# Mutating a nanobody against a 2OG-Fe(II) oxygenase

The target is a 2OG-Fe(II) oxygenase from an Alphaproteobacteria bacterium.

Target sequence: MSELPGPPIPTFVVWENAFTPDELDKLIAFGDGLAADTATLKSADSDGAIRLDIRVTQTAWMPPSEQSKWIYDRVQRVARNLNDKSYEFDLRGFSENFQYTIYHGTEGGHYDWHVDHGPLKQQRKFSISVQLSDASDYEGCDLEFHAGNKIETAPRTRGAVIAFPSYVLHRVTPCTRGTRKALVAWTTGPKLR

Starting nanobody, numbered sequentially along the chain: QVQLQESGGGLVQAGDSLRLSCAASGRTSSLNSMGWFRQAPGKEREFVAGILLSGDWTHYADFVKGRFTISRDNVKNTVYLQMNSLKPEDTAVYYCAAAEVFLLKFKEEEFDYWGQGTQVTVSS

Predicted structure:
């Protein structure tokens, strides 16, 4: 009797050569020009549980446009390739604007343990994070995944595209110095018929 | 779910202008792309123009670029096709279509919802 099925399903997958350095510079320059807001998410519990500050980030909408179309095309192609070699979800494209995110060490930027798929975001299937900052530009701010009994950490390599199922528990650890910039996207799954 | 209703078609003379409207109703918050297709008698349905409902991206077929303009009114959940300098070869049924995802090339098979169409007839 076969003892185990094929290789274990990975917690996340990575593509490291999706962008040239010049393309990353152009992406950052475009993202820095977007109207930014502070995203703060706090947990609340009607049973009197202590409210915690779950997220402190600076975010900006990046809608599809003549200027961002190449970003949407590239991320979609990379996400499809990563998916085809791993989870094989039925991906339908993007139905949410990309988020340009910035974690500042001056404010302890972070996003505590969460999943991207939820009651209000049931369409999300595949979560994507594009590492924009050079690893030497910041400290802390690691993208970590809860993989059963251990924590797995994504690479910090500039230009790495990290993708994972939207139901995977993950966090961005507190930024202790400098600034981490990333582009975040979520694919949409199949429609019910 | 989502219903699309075209209006504004009719009979005009070559050189005239028409403005088509497509009103979306139902679960319209799920829509991110809309577009116009047309089908002349005996021909396959072909892409005319497309627009994203957020951002500022539009796309036009080569044969209508410069004469037609697609626009939107997100408050009314309506997309318009302004057709200027009409020619007899523009005679067709014009269909509105919509999709839940952002479309870049506006391929016919990527659209989720279709209207019933509105007739545009351009006489010499």
């Amino acid at each position: 009797m076969s003892e185990l099925p094929g290789p274990p399903i990975p917690t996340f997958v990575v593509w490291e050569n999706a962008f040239t350095p010049d393309e990353l510079d152009k992406l950052i320059a475009f993202g820095d020009g977007l109207a930014a807001d502070t995203a703060t998410l706090k947990s609340a519990d009607s049973d009197g549980a202590i409210r915690l500050d779950i997220r402190v980030t600076q975010t900006a909408w990046m809608p599809p446009s003549e200027q961002s179309k190449w970003i949407y095309d590239r991320v979609q192609r990379v996400a499809r390739n990563l998916n085809d070699k791993s989870y094989e979800f039925d991906l339908r494209g993007f139905s949410e604007n990309f988020q340009y995110t910035i974690y500042h060490g001056t404010e302890g930027g972070h996003y505590d343990w969460h999943v991207d798929h939820g009651p209000l975001k049931q369409q999300r299937k595949f979560s994507i994070s594009v590492q924009l900052s050079d690893a030497s530009d910041y400290e802390g701010c690691d993208l970590e995944f809860h993989a059963g009994n251990k924590i797995e950490t994504a690479p910090r390599t500039r230009g790495a595209v990290i993708a994972f199922p939207s139901y995977v528990l993950h966090r961005v650890t507190p930024c202790t110095r400098g600034t981490r910039k990333a582009l975040v996207a979520w694919t949409t799954g199949p429609k019910l018929r | 779910q989502v219903q699309l209703q075209e209006s504004g078609g009719g009979l005009v003379q070559a050189g005239d202008s028409l403005r088509l409207s497509c009103a979306a109703s139902g679960r319209t918050s799920s829509l991110n792309s809309m577009g116009w297709f047309r089908q002349a008698p005996g021909k396959e349905r072909e892409f005319v123009a497309g627009i994203l409902l957020s951002g500022d991206w539009t796309h036009y077929a080569d044969f209508v670029k410069g004469r037609f303009t697609i626009s939107r009114d997100n408050v009314k959940n309506t997309v318009y096709l302004q057709m200027n300098s009409l020619k007899p070869e523009d005679t067709a049924v014009y269909y509105c279509a919509a999709a839940e995802v952002f479309l870049l090339k506006f391929k016919e098979e990527e659209f989720d919802y279709w209207g019933q169409g509105t007739q545009v007839t351009v006489s010499s």

Every structure and every change in binding described here is a computer prediction, and none has been measured.

1. V101Q is worth a look, because it is predicted to impair binding to the target. In the starting design, our first incumbent, V101 of CDR3 lies against a target loop at R92, G93 and F94. Glutamine keeps only the R92 contact, and a new contact between the binder's L104 and the target's Y72 does not make up the difference. A polar amide is probably a poor substitute for a hydrocarbon on this surface. Valine stays.

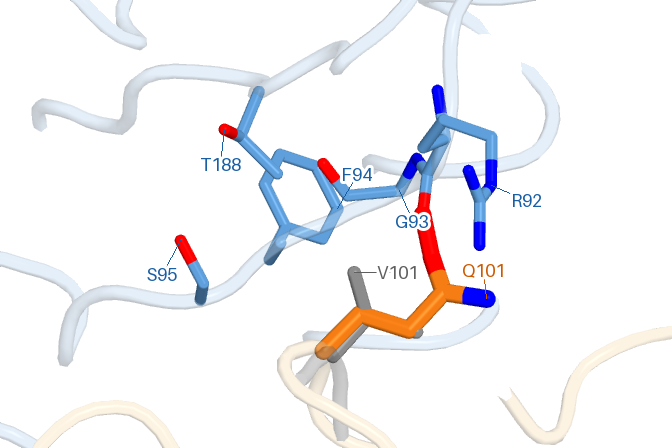
V101Q near target residues R92, G93 and F94, with the old side chain in gray, the new one in orange and the target's residues in blue. Throughout, dashed lines are the polar contacts of just the one model drawn; a bond that most other predictions lack is treated as absent in the text.

2. Next comes V101F, and the result is a looser predicted binder than the incumbent. Phenylalanine still meets the target's R92 and G93, but gives up F94 and reaches T188 on a strand. Being hydrophobic is evidently not enough here. My reading is that a broad, rigid ring settles against the loop less comfortably than valine, which we keep.

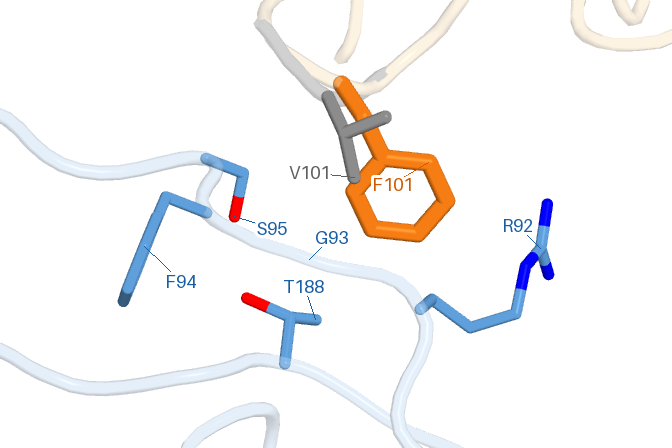
V101F with target residues R92, G93, F94 and T188.

3. With E100Y, predicted binding holds steady. E100, also in CDR3, rests against the target's K191, whereas tyrosine hydrogen bonds to the target's R92 instead. The binder's L104 meanwhile trades K69 for Y72 on the target helix. This looks like an even exchange, and it suggests that the negative charge at 100 is dispensable. The incumbent stands.

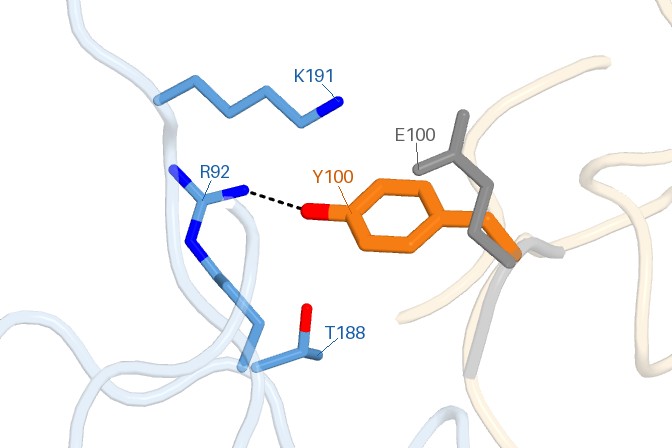
E100Y with target residues R92, T188 and K191.

4. When F102V is modeled, the complex is severely destabilized. F102 sits in the middle of the interface, where this CDR3 residue touches the target's P64, Y72, F94, S95, E96 and N97 and makes a backbone-to-backbone hydrogen bond with F94. With valine, the nanobody cannot be placed reliably, so there are no new contacts to read. Valine could in principle make the same backbone bond, which points to the ring as what matters, probably because it bridges two target loops and the helix. F102 is retained.

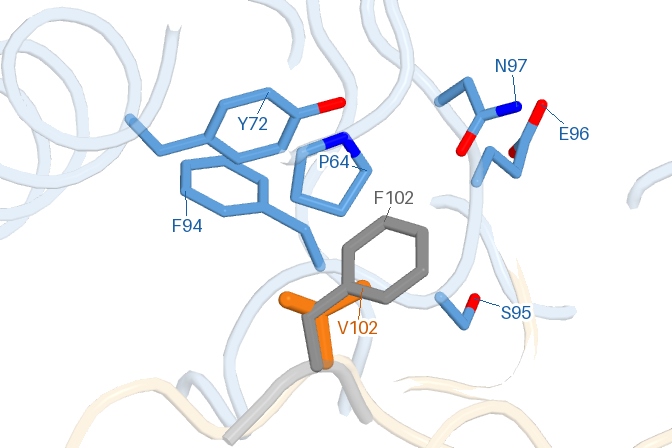
F102V with target residues P64, Y72 and F94 through N97.

5. V101M is worth a look, because it leaves predicted binding about where it was. Methionine keeps the target's R92 and G93, loses F94, and adds S95 and T188. Nearby, the binder's E100 forms a salt bridge with R92, while its D56 and L104 let go of the target's S65 and K69, respectively. So losing F94 need not be costly in itself. A flexible, nonpolar chain may adapt to the loop in a way that the amide and the ring do not. With no net gain, valine remains.

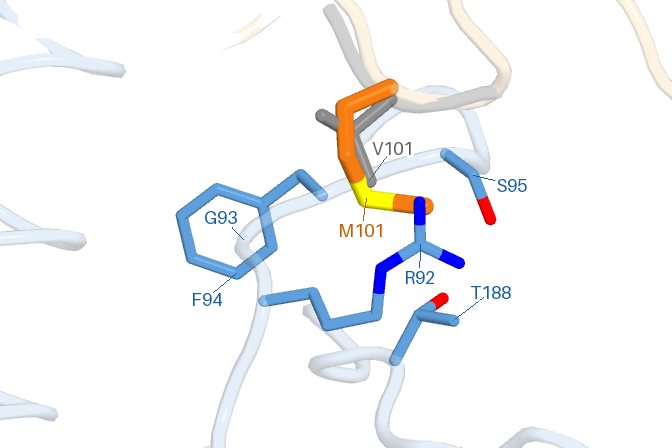
V101M with target residues R92 through S95 and T188.

6. The mutation under evaluation is E100R, and the resulting nanobody is predicted to bind far more loosely than the incumbent. Glutamate lay against the target's K191, but arginine yields no dependable binding mode. The likely trouble is charge, since the target presents both K191 and R92 to this position. Removing the negative charge with tyrosine is tolerated, while reversing it would crowd positive groups together. The mutation is dropped.

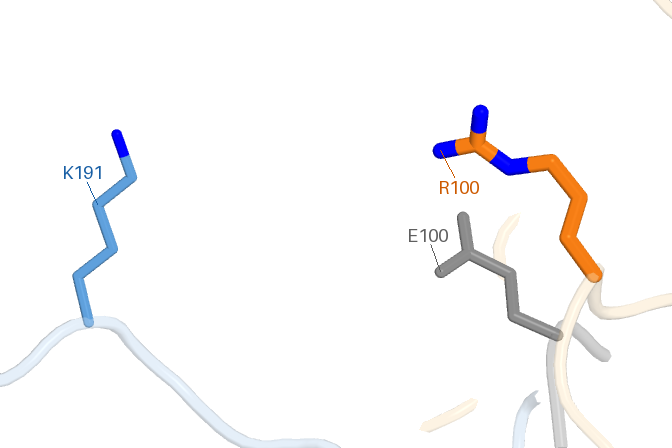
E100R with target residue K191.

7. With L52N, predicted binding weakens. L52, in CDR2, leans on the target's P64, a natural pairing of an aliphatic side chain with a proline ring. Asparagine makes no lasting contact with the target, and the nanobody docks in a different orientation. I take this to mean that the leucine's size and nonpolar surface help set the pose. We keep L52.

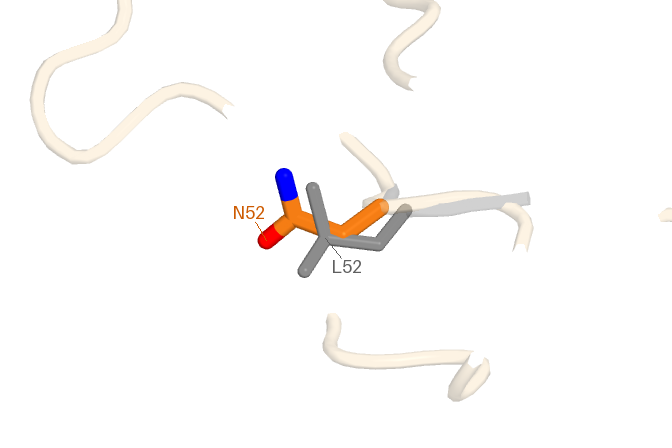
L52N, with the old binder laid onto the new pose and no target residue close enough to draw.

8. When F111L is modeled, the complex is essentially unaffected. Neither side chain at this late CDR3 position has a consistent contact with the target. The binder's L104 again swaps the target's K69 for Y72, as it did in round 3 with equally little consequence. The smaller hydrophobic residue seems acceptable but offers nothing, so the incumbent is unchanged.

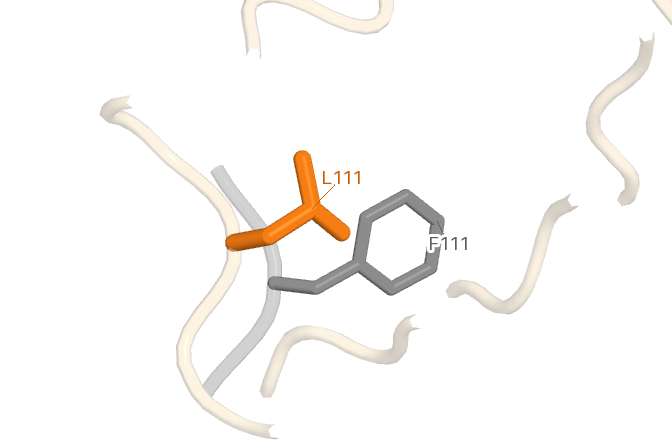
F111L, with no target residue near enough to show.

9. W57F is worth a look, because it is predicted to improve binding to the target. W57, in CDR2, covers the target's S65 and E66 in a loop and K69 in the helix, and phenylalanine covers the same residues. The only other difference is that the binder's D56 loses its contact with S65. The smaller ring may sit more easily there, but the contacts do not explain the gain. The W57F design becomes the incumbent.

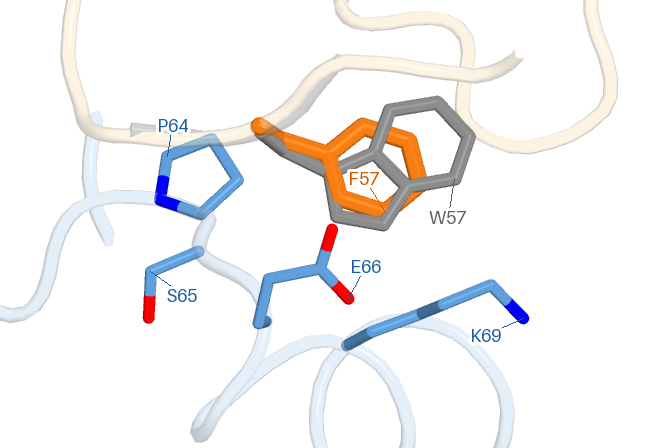
W57F with target residues P64, S65, E66 and K69.

10. Now E109D is evaluated, and it gives about as tight a predicted binder as the incumbent. This CDR3 position has no persistent contact with the target before or after. Shortening a side chain by a methylene while keeping its charge is a mild change, especially away from the binding surface. E109 stays.

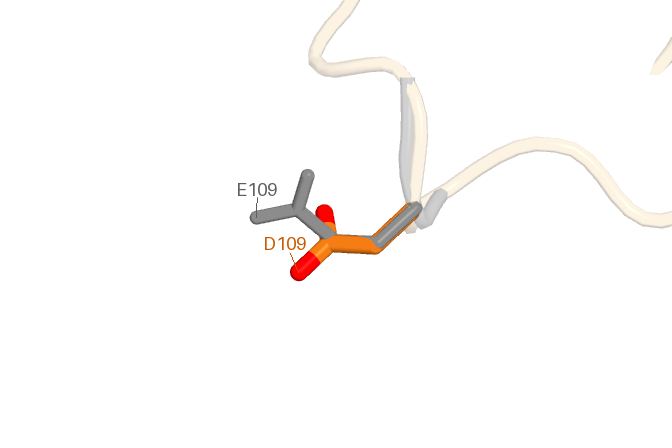
E109D, with no target residue within drawing range.

11. With V101G, predicted binding weakens sharply. Valine's contacts with the target's R92, G93 and F94 give way to a complex with no trustworthy orientation. Glycine removes the side chain and also frees the backbone right beside the binder's F102, and either effect could unsettle CDR3. The incumbent keeps its valine.

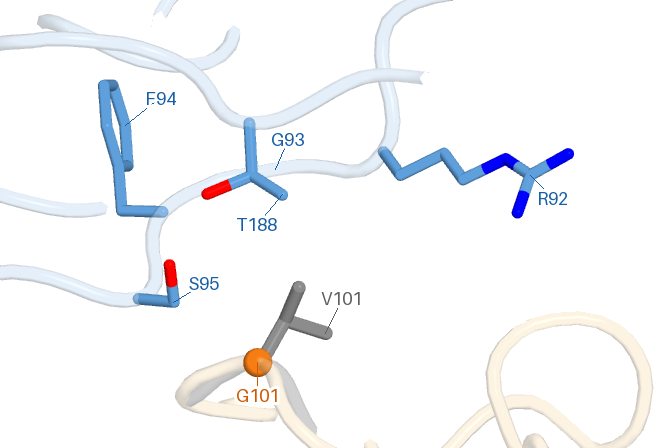
V101G with target residues R92, G93, F94, S95 and T188.

12. When E100D is modeled, the stability of the complex hardly changes. In the present incumbent, E100 only grazes the target's S95, and aspartate does the same, while the binder's L104 picks up the target's Y72. This fits a peripheral position that accepts acidic or neutral residues but objects to a positive one. The mutation is not carried forward.

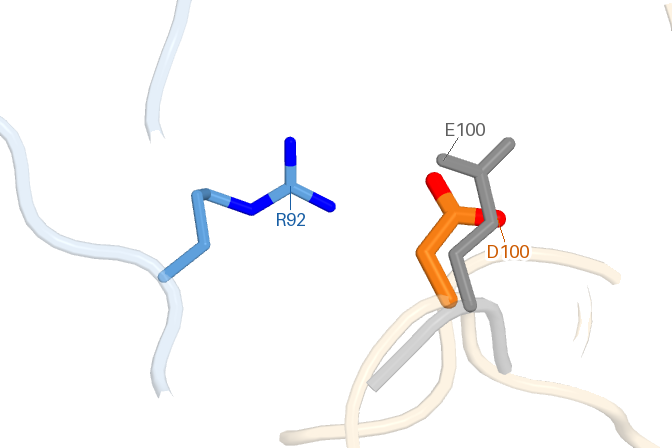
E100D with target residue R92.

13. G55L is worth a look, because it is predicted to impair binding badly. G55, in CDR2, just brushes the target's P64, and with leucine the nanobody finds no convincing placement. There may be no room for a side chain so near the proline, or the CDR2 turn may need backbone angles that favor glycine. This round cannot separate the two. Glycine is kept.

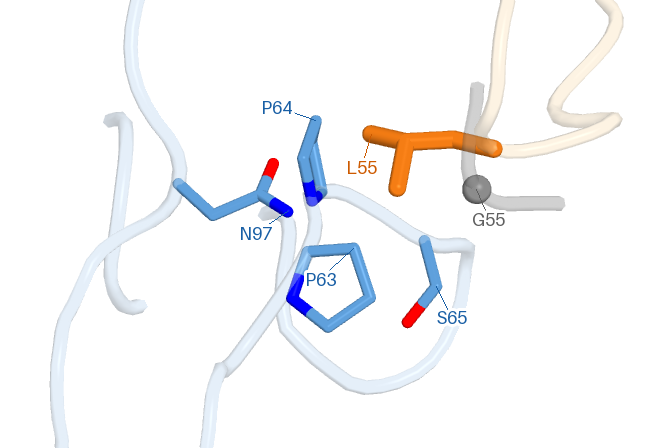
G55L, laid onto the earlier design's pose, with target residues P63, P64, S65 and N97.

14. It is K105N that is being evaluated, and the result is a tighter predicted binder than the incumbent. K105, in CDR3, has no stable contact with the target, whereas asparagine hydrogen bonds to K69 and D73, one turn apart on the target helix. The binder's neighboring L104 also gains the target's P64 and Y72. An amide can both accept and donate hydrogen bonds, which suits a lysine next to an aspartate, and removing a positive charge near K69 may help too. K105N joins W57F in the new incumbent.

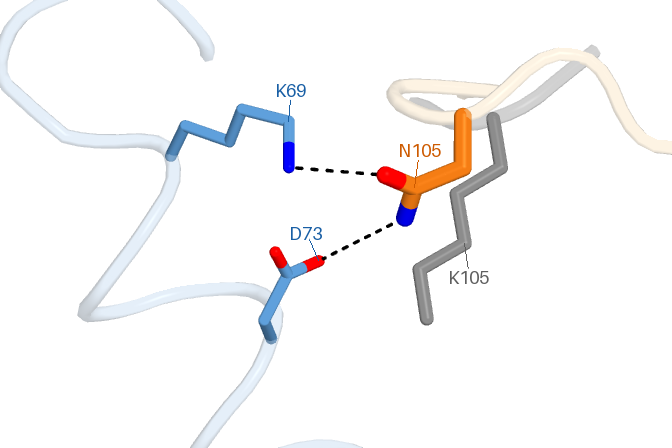
K105N with target residues K69 and D73.

15. With L103I, predicted binding falls off. Neither leucine nor isoleucine makes sustained contact with the target, yet the binder's N105 loses its hydrogen bonds to the target's K69 and D73. The effect therefore looks indirect. Isoleucine branches closer to the backbone and may reshape CDR3 enough to pull N105 out of position. L103 is retained.

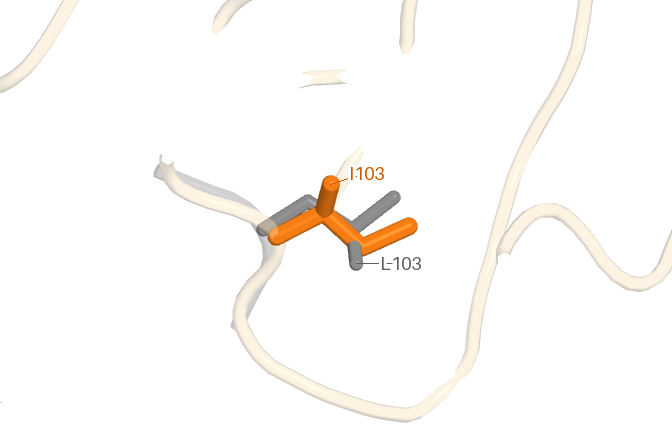
L103I, with no target residue close enough to appear.

16. When T58E is modeled, the complex is about as stable as before. T58, in CDR2, only skims the target's E66, and so does glutamate. One might expect a penalty for bringing two acids together, but the contact is probably too marginal to matter. The incumbent keeps T58.

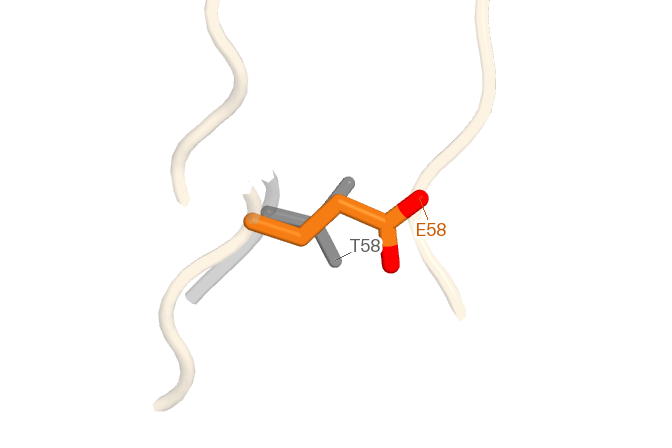
T58E, with no target residue in range to be drawn.

17. L52Y is worth a look, because it is predicted to impair binding to a large degree. Tyrosine keeps leucine's contact with the target's P64 and extends to K69. However, the binder's L104 loses its packing against the target's P64, K69 and Y72, and is left with a backbone hydrogen bond to K69 and a contact with D73. The larger ring appears to displace L104 from its seat. Taken with L52N, this suggests that position 52 needs a nonpolar side chain of about leucine's size, so leucine stays.

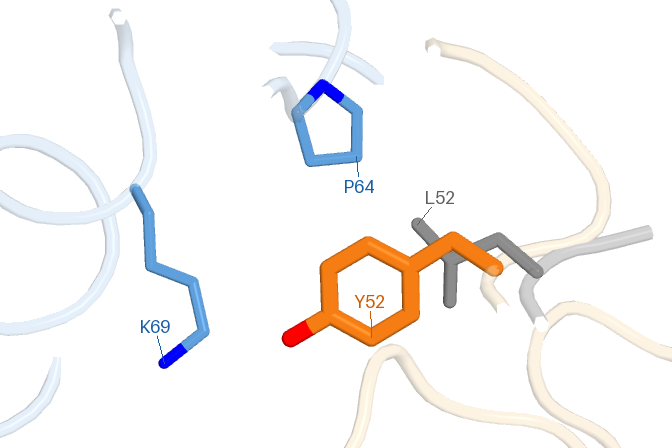
L52Y with target residues P64 and K69.

18. V101G is evaluated again, now with N105 present, and the result is a much looser predicted binder than the incumbent. This time a pose can be read: where valine lay against the target's R92, G93 and F94, glycine only glances off F94 and S95. The hydrogen bonding added at the helix apparently cannot make up for stripping the side chain from this position. The mutation is rejected.

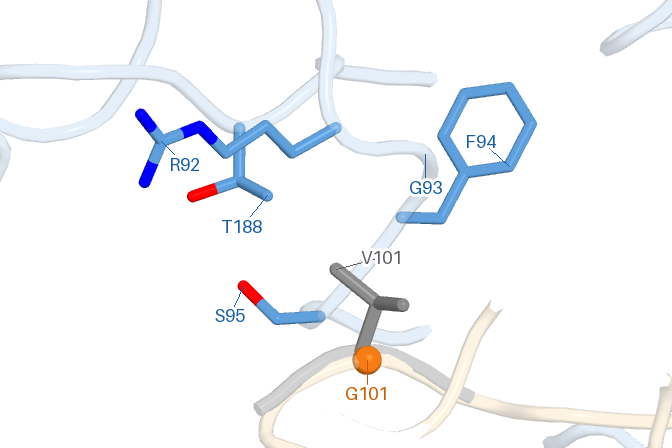
V101G with target residues R92 through S95 and T188.

The best design overall carries W57F and K105N. It is predicted to bind far better than the starting nanobody, although confidence in its modeled interface is only moderate.

Final sequence: QVQLQESGGGLVQAGDSLRLSCAASGRTSSLNSMGWFRQAPGKEREFVAGILLSGDFTHYADFVKGRFTISRDNVKNTVYLQMNSLKPEDTAVYYCAAAEVFLLNFKEEEFDYWGQGTQVTVSS

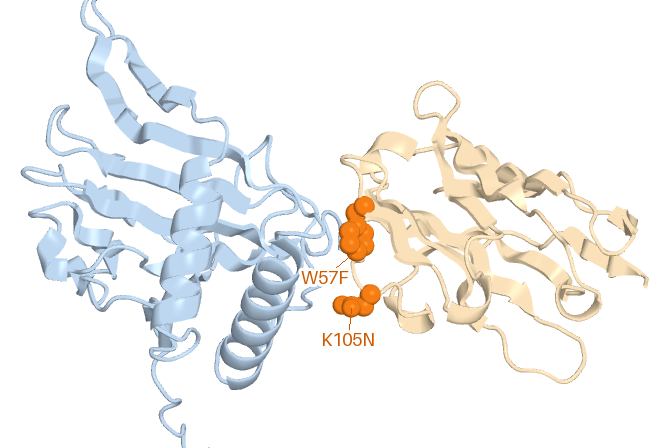
The whole final complex, with the target in pale blue, the binder in pale orange and the side chains changed by W57F and K105N as orange spheres.

The predictions favor a binder that spans the target's P64–E66 loop, the helix face at K69, Y72 and D73, and the loop from R92 to E96. At the center they favor the aromatic ring of the binder's F102, with its backbone bonded to the target's F94. Beside it, position 101 needs a nonpolar side chain such as valine or methionine, and fares worse with glutamine, phenylalanine or glycine. Against the target's P64 and the helix, the preferred binder residues are leucine at 52, phenylalanine over tryptophan at 57, and a neutral hydrogen-bonding amide at 105. The binder's L104 lies on this same patch, and its N32 in CDR1 bonds to the backbone of the target's S95, though neither was mutated.

The changes to avoid in the binder are a smaller polar or bulky aromatic residue at 52, bulk in place of G55, and isoleucine at 103, which seems to matter through loop shape. Positive charge facing the target's R92 and K191 also looks unfavorable, judging by E100R. The binder's R27 still sits near K191, a possible repulsion that remains untested. Binder positions 58, 109 and 111 tolerate the substitutions tried, as does 100 with tyrosine or aspartate, but none of these brings a predicted gain.